# Binding a DUF2218 domain along its strand edge and helices

This site on a DUF2218 domain-containing protein from Actinomycetes posed a problem of mixed chemistry: a binder had to satisfy the backbone hydrogen bonds of exposed strands, cover hydrophobic surfaces between helices and accommodate a rim of charged side chains. The starting design, a 64-residue minibinder, met it with one strand and two helices. All structures and outcomes here were computed, and none was measured in a laboratory.

Target sequence: MATDAPARYAKQLGSHLGRRLTVVNEDSATRILFDGGECRLVCGDNALHMYASGSSEEVLDRIEDVVGRHLERFGARAGLVVNWVR

Starting binder: QSQSMSMTVNYNGNPEIAAMLILYIIAQLAYVAAEGDEEERREIEEMIEEMERELERLIREAQQ

Folding the sequences together gives this model.
Amino acid sequence: MATDAPARYAKQLGSHLGRRLTVVNEDSATRILFDGGECRLVCGDNALHMYASGSSEEVLDRIEDVVGRHLERFGARAGLVVNWVR
Amino acid sequence: QSQSMSMTVNYNGNPEIAAMLILYIIAQLAYVAAEGDEEERREIEEMIEEMERELERLIREAQQ
Repeated sequence: MATDAPARYAKQLGSHLGRRLTVVNEDSATRILFDGGECRLVCGDNALHMYASGSSEEVLDRIEDVVGRHLERFGARAGLVVNWVR
Repeated sequence: QSQSMSMTVNYNGNPEIAAMLILYIIAQLAYVAAEGDEEERREIEEMIEEMERELERLIREAQQ
């Protein structure tokens, strides 16, 4: 089950991606493209890195608000350490 | 004008946890992109909550 969970969620997520996000898988990164912004996810040995860029500070604020709220709340509960750099 | 930022989430080197974290972040970005569609956002939030429960289970099991 544990090895299948990512595939199941990827399938469910695909039904919501539509025209909103484009996901591009590269050798060493996953790129997520959307209106006004881009995120690049890099999976290291012990850490996941996200590099976000946007056409405005407002887009970055929205990303930080949503992603940060979930990760900081969940990470504290799950024992994950989250660090942000602007 | 272009702006940038970065974020790092530390995990315990488990590839299943890493894969789920990637999907978890993509789901949150889908939530951001769904601005203005309350019903779609609600559906995505439910998926995010399910992913959190699955991640919590995986992390707990990896520590045993």

Each mutant was made from the running best and compared with it. Mutations are always in the binder, and three-letter residue names belong to the target unless marked as the binder's.

## The helical rim and the strand edge

The first mutant changed glutamate 16 to lysine and glutamate 43 to arginine, residues that had rested on Thr3 and His16 respectively. Relative to the running best, it was predicted to bind about the same, and it was set aside. The lysine only grazed Pro6, while the arginine still lay against His16. Neither glutamate had formed a salt bridge, which may explain why reversing both charges was tolerated.

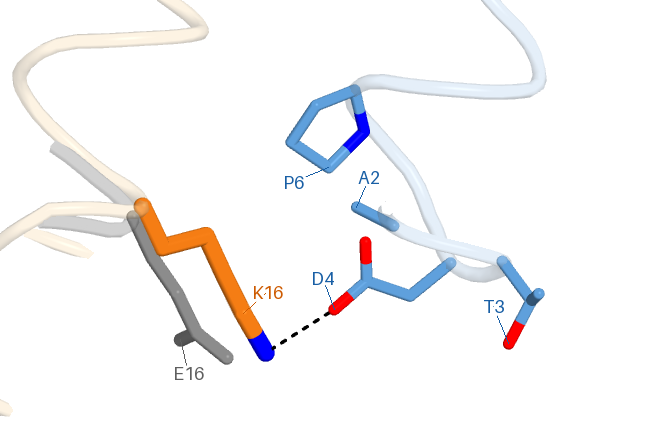
Glutamate 16 to lysine near Ala2, Thr3, Asp4 and Pro6, with the old side chain gray, the new one orange and the target's residues blue. Dashes in these pictures mark polar contacts in a single prediction; only those that persist from model to model count as bonds in the text.

Glutamine 3, which paired its backbone with Gly54 and touched Ser56, Glu57 and Leu60, was changed to leucine. The predicted hold on the target tightened, and this mutant became the running best. The binder's strand slid by two residues: the leucine paired with Ala52 and settled against Leu60, Glu64 and Trp84, where the binder's Met5 had been. That methionine moved along to Met50, Leu71, Val82 and Trp84. A hydrophobic side chain at position 3 probably favored this new register by filling the pocket beside Trp84.

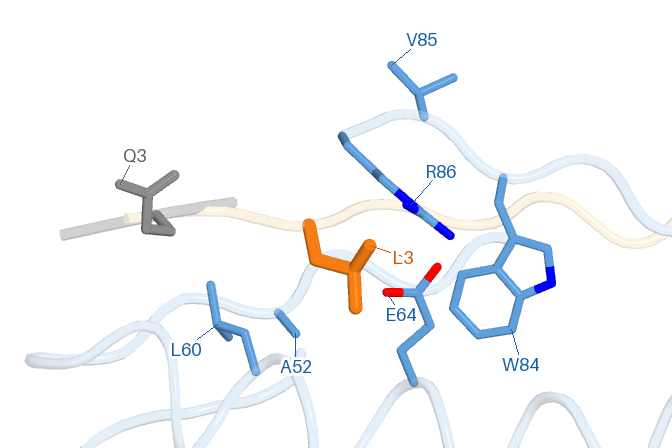
Glutamine 3 to leucine near Ala52, Leu60, Glu64 and Trp84, with the old binder laid onto the new pose.

Methionine 5, in its new place against Met50, Leu71, Val82 and Trp84, was changed to tryptophan. The result was a worse predicted binder. The tryptophan paired with Ala52 and lay among Leu60, Ile63, Glu64 and Trp84, returning position 5 to its starting register. The ring may have been too bulky for the methionine's site.

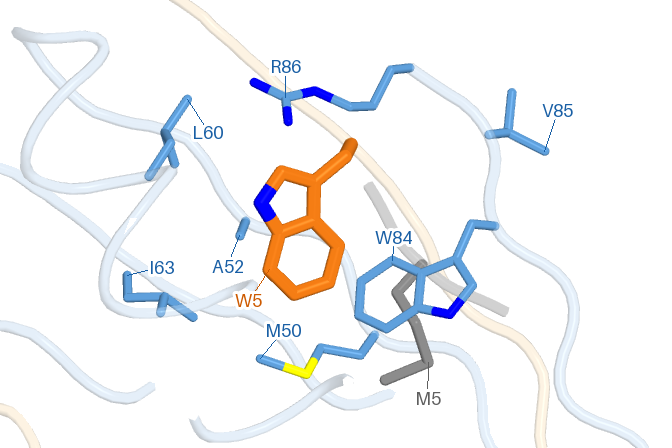
Methionine 5 to tryptophan near Met50, Ala52, Leu60, Ile63 and Trp84, with the old binder laid onto the new pose.

The same methionine, with the same neighbors, was then changed to phenylalanine. With this ring introduced, binding was expected to weaken. Position 5 again slipped back to Ala52, suggesting that the site by Leu71 and Val82 suited a flexible chain better than either aromatic. The methionine stayed.

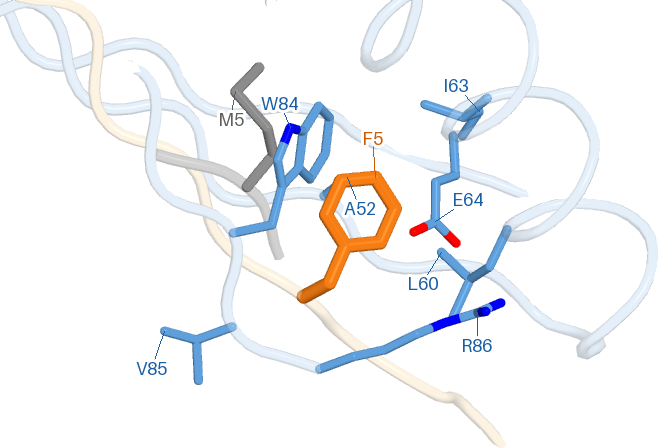
Methionine 5 to phenylalanine near Ala52, Leu60, Ile63 and Trp84, with the old binder laid onto the new pose.

## The target's amino terminus and His70

One mutant combined asparagine 10 to aspartate with glutamate 16 to leucine. The asparagine had no stable partner, and the glutamate now touched Pro6. Relative to the running best, the pair was predicted to bind better, and both mutations were carried forward. The aspartate just brushed Asn46, whereas the leucine covered Ala2, Thr3 and Pro6. Nonpolar packing there was a plausible reason, but neither mutation was tested alone.

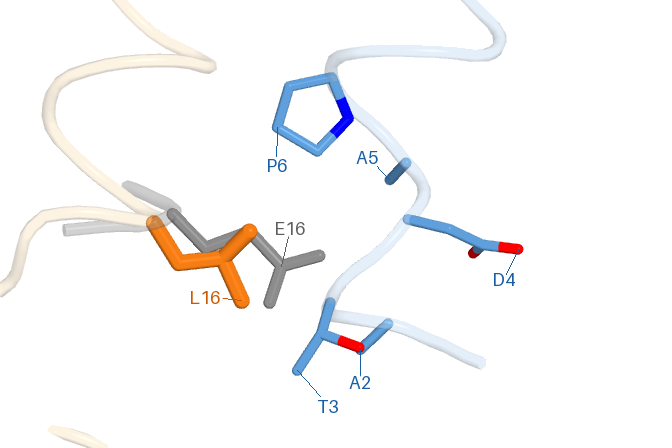
Glutamate 16 to leucine beside Ala2, Thr3, Ala5 and Pro6.

Glutamate 45, which hydrogen-bonded to His70 and formed a salt bridge with Arg73, was changed to alanine. The modelled hold became far looser. Alanine reached neither residue, and the binder's Tyr24 also lost its hydrogen bond to the His70 backbone. The glutamate had apparently helped secure the binder against this helix.

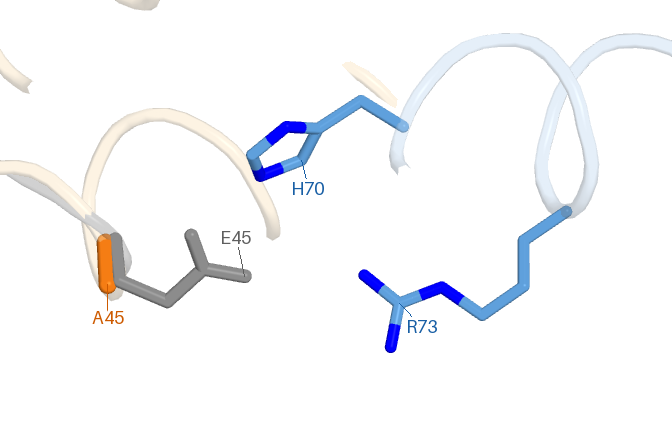
Glutamate 45 to alanine opposite His70 and Arg73.

Changing glutamate 45 to glutamine offered His70 and Arg73 a similar shape without the charge. This gave a worse predicted binder, though by less than alanine had. The hydrogen bond to His70 survived, but the salt bridge went, as did the bond from the binder's Tyr24. Together, the two mutants suggested that both hydrogen bonding and negative charge contributed, and the glutamate was retained.

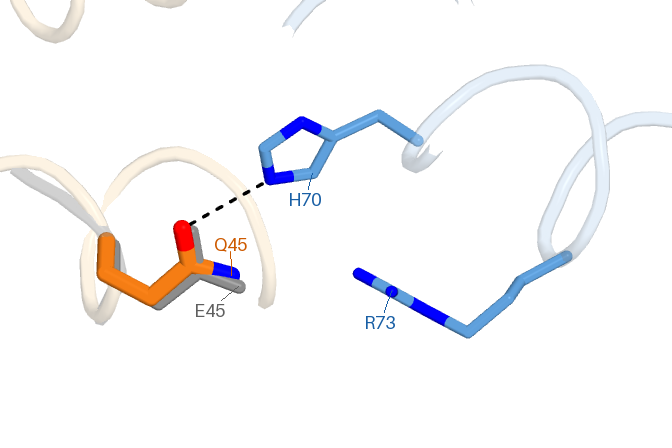
Glutamate 45 to glutamine opposite His70 and Arg73.

## His49 and the surface from Leu13 to Arg20

Serine 6, which lay on His49 and paired its backbone with Asn83, was changed to threonine. Binding was predicted to improve, making this the running best. The threonine kept both contacts and added a hydrogen bond to His49. Its branched side chain favors strands and may have steadied the hydroxyl in position.

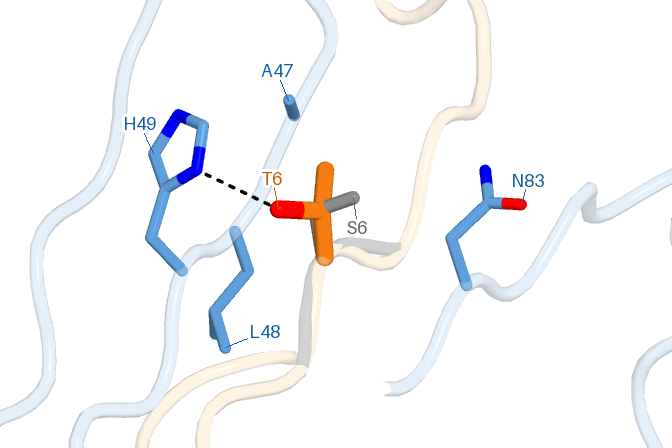
Serine 6 to threonine beside His49 and Asn83.

Alanine 27, in contact with Leu13, was changed to methionine. Relative to the running best, predicted binding was about the same, so the alanine stayed. The methionine reached Tyr9 as well as Leu13, but the binder's Met47 lost Tyr9, so one contact may simply have replaced another.

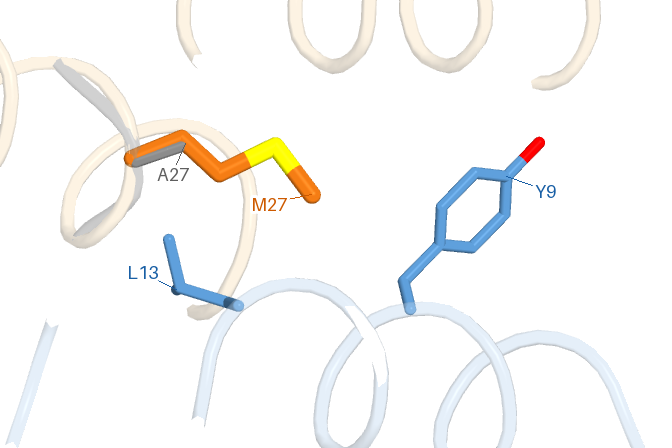
Alanine 27 to methionine beside Tyr9 and Leu13.

Alanine 33, which touched Arg20 and hydrogen-bonded to it through the backbone, was changed to tyrosine. The computed hold was neither tighter nor looser, and the mutation was not kept. The tyrosine added packing on Leu21 and Phe34 and a hydrogen bond to the Asp35 backbone. Those gains may have been offset as the binder's Val32 left Arg62 and Ile63, and its Asp37 lost a salt bridge with Arg20.

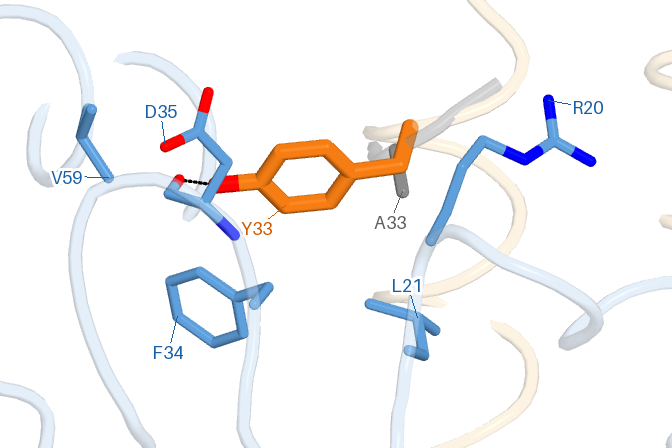
Alanine 33 to tyrosine near Arg20, Leu21, Phe34 and Asp35.

## The His70 helix and the Trp84 pocket

Alanine 30 to glutamine was paired with glutamate 52 to lysine. The alanine had scarcely reached Leu17 and Leu21, while the glutamate had rested on Phe74 and formed salt bridges with Arg73 and Arg77. The pair made a far worse predicted binder. The glutamine packed against both leucines and hydrogen-bonded to the Leu17 backbone, but the lysine lost the salt bridges and brought positive charge close to Arg73. Repulsion was a likely cause, although the glutamine's share could not be separated.

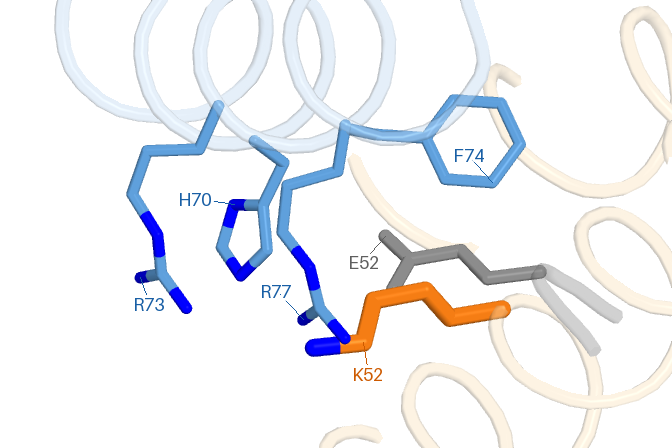
Glutamate 52 to lysine near Arg73, Phe74 and Arg77.

Another mutant joined leucine 3 to threonine with alanine 27 to proline. The leucine had packed against Leu60, Glu64, Trp84 and Arg86, and the alanine against Leu13. With both introduced, binding was expected to weaken greatly. The threonine hydrogen-bonded to Glu64 but lost Leu60 and Trp84. The proline still touched Leu13, yet it lacks the backbone NH that a mid-helix residue normally donates. An underfilled pocket, a strained helix or both could have been responsible.

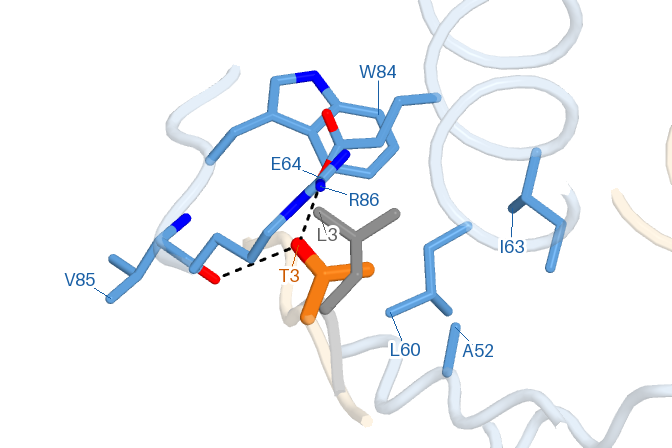
Leucine 3 to threonine near Leu60, Glu64, Trp84 and Arg86.

Tyrosine 31, which lay against Val66, was changed to lysine. Relative to the running best, this mutant was predicted to bind far worse. The lysine left Val66 and made only glancing contact with His70. The ring had probably provided hydrophobic cover that a slender, charged chain could not.

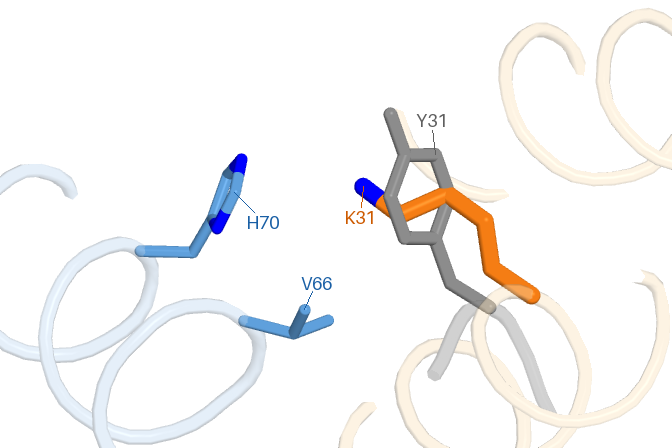
Tyrosine 31 to lysine near Val66 and His70.

Leucine 3 was also changed on its own, to lysine, in its pocket among Leu60, Glu64, Trp84 and Arg86. The predicted hold loosened sharply. The lysine kept Leu60 and formed salt bridges with Asp61 and Glu64, but lost Trp84 and Arg86. Exposed ion pairs seemed a poor exchange for hydrophobic filling, consistent with the glutamine and threonine results at this position.

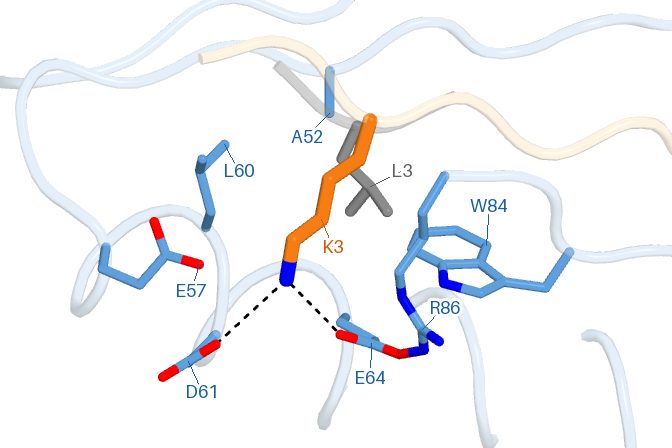
Leucine 3 to lysine near Leu60, Asp61, Glu64 and Trp84.

Isoleucine 48, resting on His70, was changed to leucine. This was a worse binder in the prediction. The leucine still met His70, while elsewhere the binder's Ala18 lost Cys43 and its Ile25 lost Leu48. The local contacts did not explain the result.

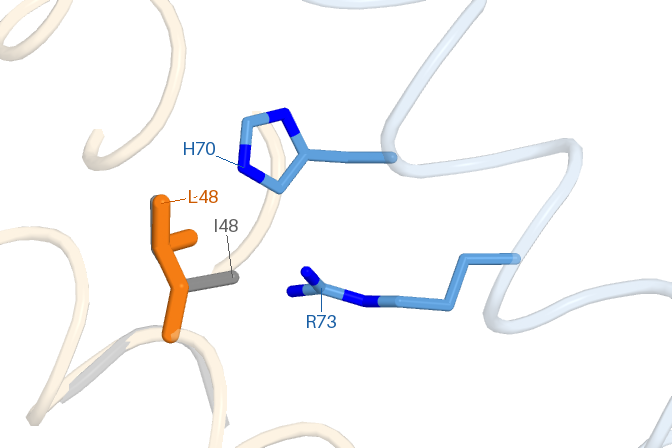
Isoleucine 48 to leucine near His70 and Arg73.

Isoleucine 22 to tyrosine was combined with tyrosine 24 to asparagine. The isoleucine had touched Thr30 and Cys43, and the original tyrosine had packed on Leu71 and Phe74 while hydrogen-bonding to the His70 backbone. With both mutations, binding was expected to be much weaker. The new tyrosine hydrogen-bonded to Asn25 and Thr30 and packed on Leu41, but the asparagine hardly reached Leu71. Losing the ring at position 24 was a plausible cause, though crowding at 22 could not be excluded.

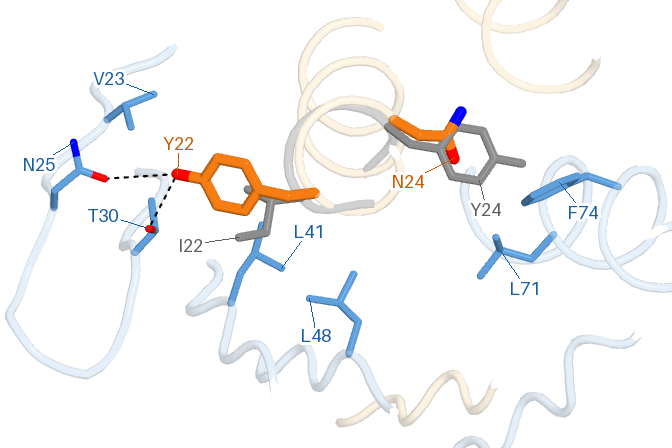
Isoleucine 22 to tyrosine and tyrosine 24 to asparagine, near Asn25, Thr30, Leu41, Leu71 and Phe74.

## What the target wanted

The best design carried glutamine 3 to leucine, serine 6 to threonine, asparagine 10 to aspartate and glutamate 16 to leucine. It was predicted to bind far better than the start, with a confidently modelled interface.

Final binder: QSLSMTMTVDYNGNPLIAAMLILYIIAQLAYVAAEGDEEERREIEEMIEEMERELERLIREAQQ

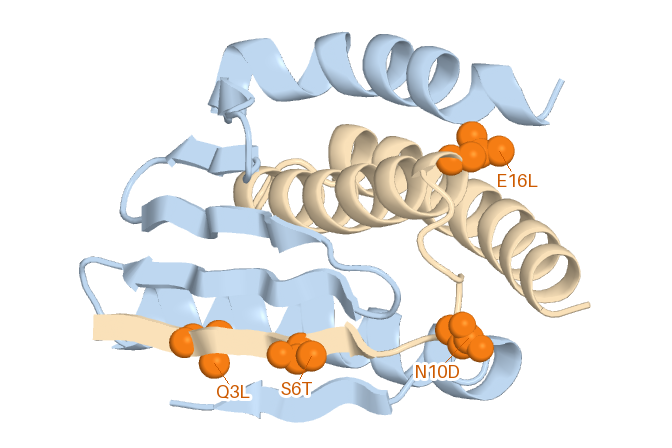
The final complex, with the target pale blue, the binder pale orange and the side chains that differ from the start as orange spheres.

The predictions favored a binder strand paired with the target's backbone on both sides, with leucine at 3 in the Leu60 and Trp84 pocket, flexible methionine at 5 and threonine at 6 beside His49. On the binder's helices, they favored glutamate at 45 facing His70 and Arg73, tyrosine at 31 over Val66 and isoleucine at 48. Paired mutations gave less certain support to leucine at 16 over Pro6, tyrosine at 24 against Leu71 and Phe74, and glutamate at 52 facing Arg73 and Arg77.

Extra bulk at 27 or 33 brought no predicted gain. The predictions argued against polar or charged side chains at 3, aromatic rings at 5, lysine at 31 and removal of the charge at 45, and more tentatively against proline at 27 or positive charge at 52.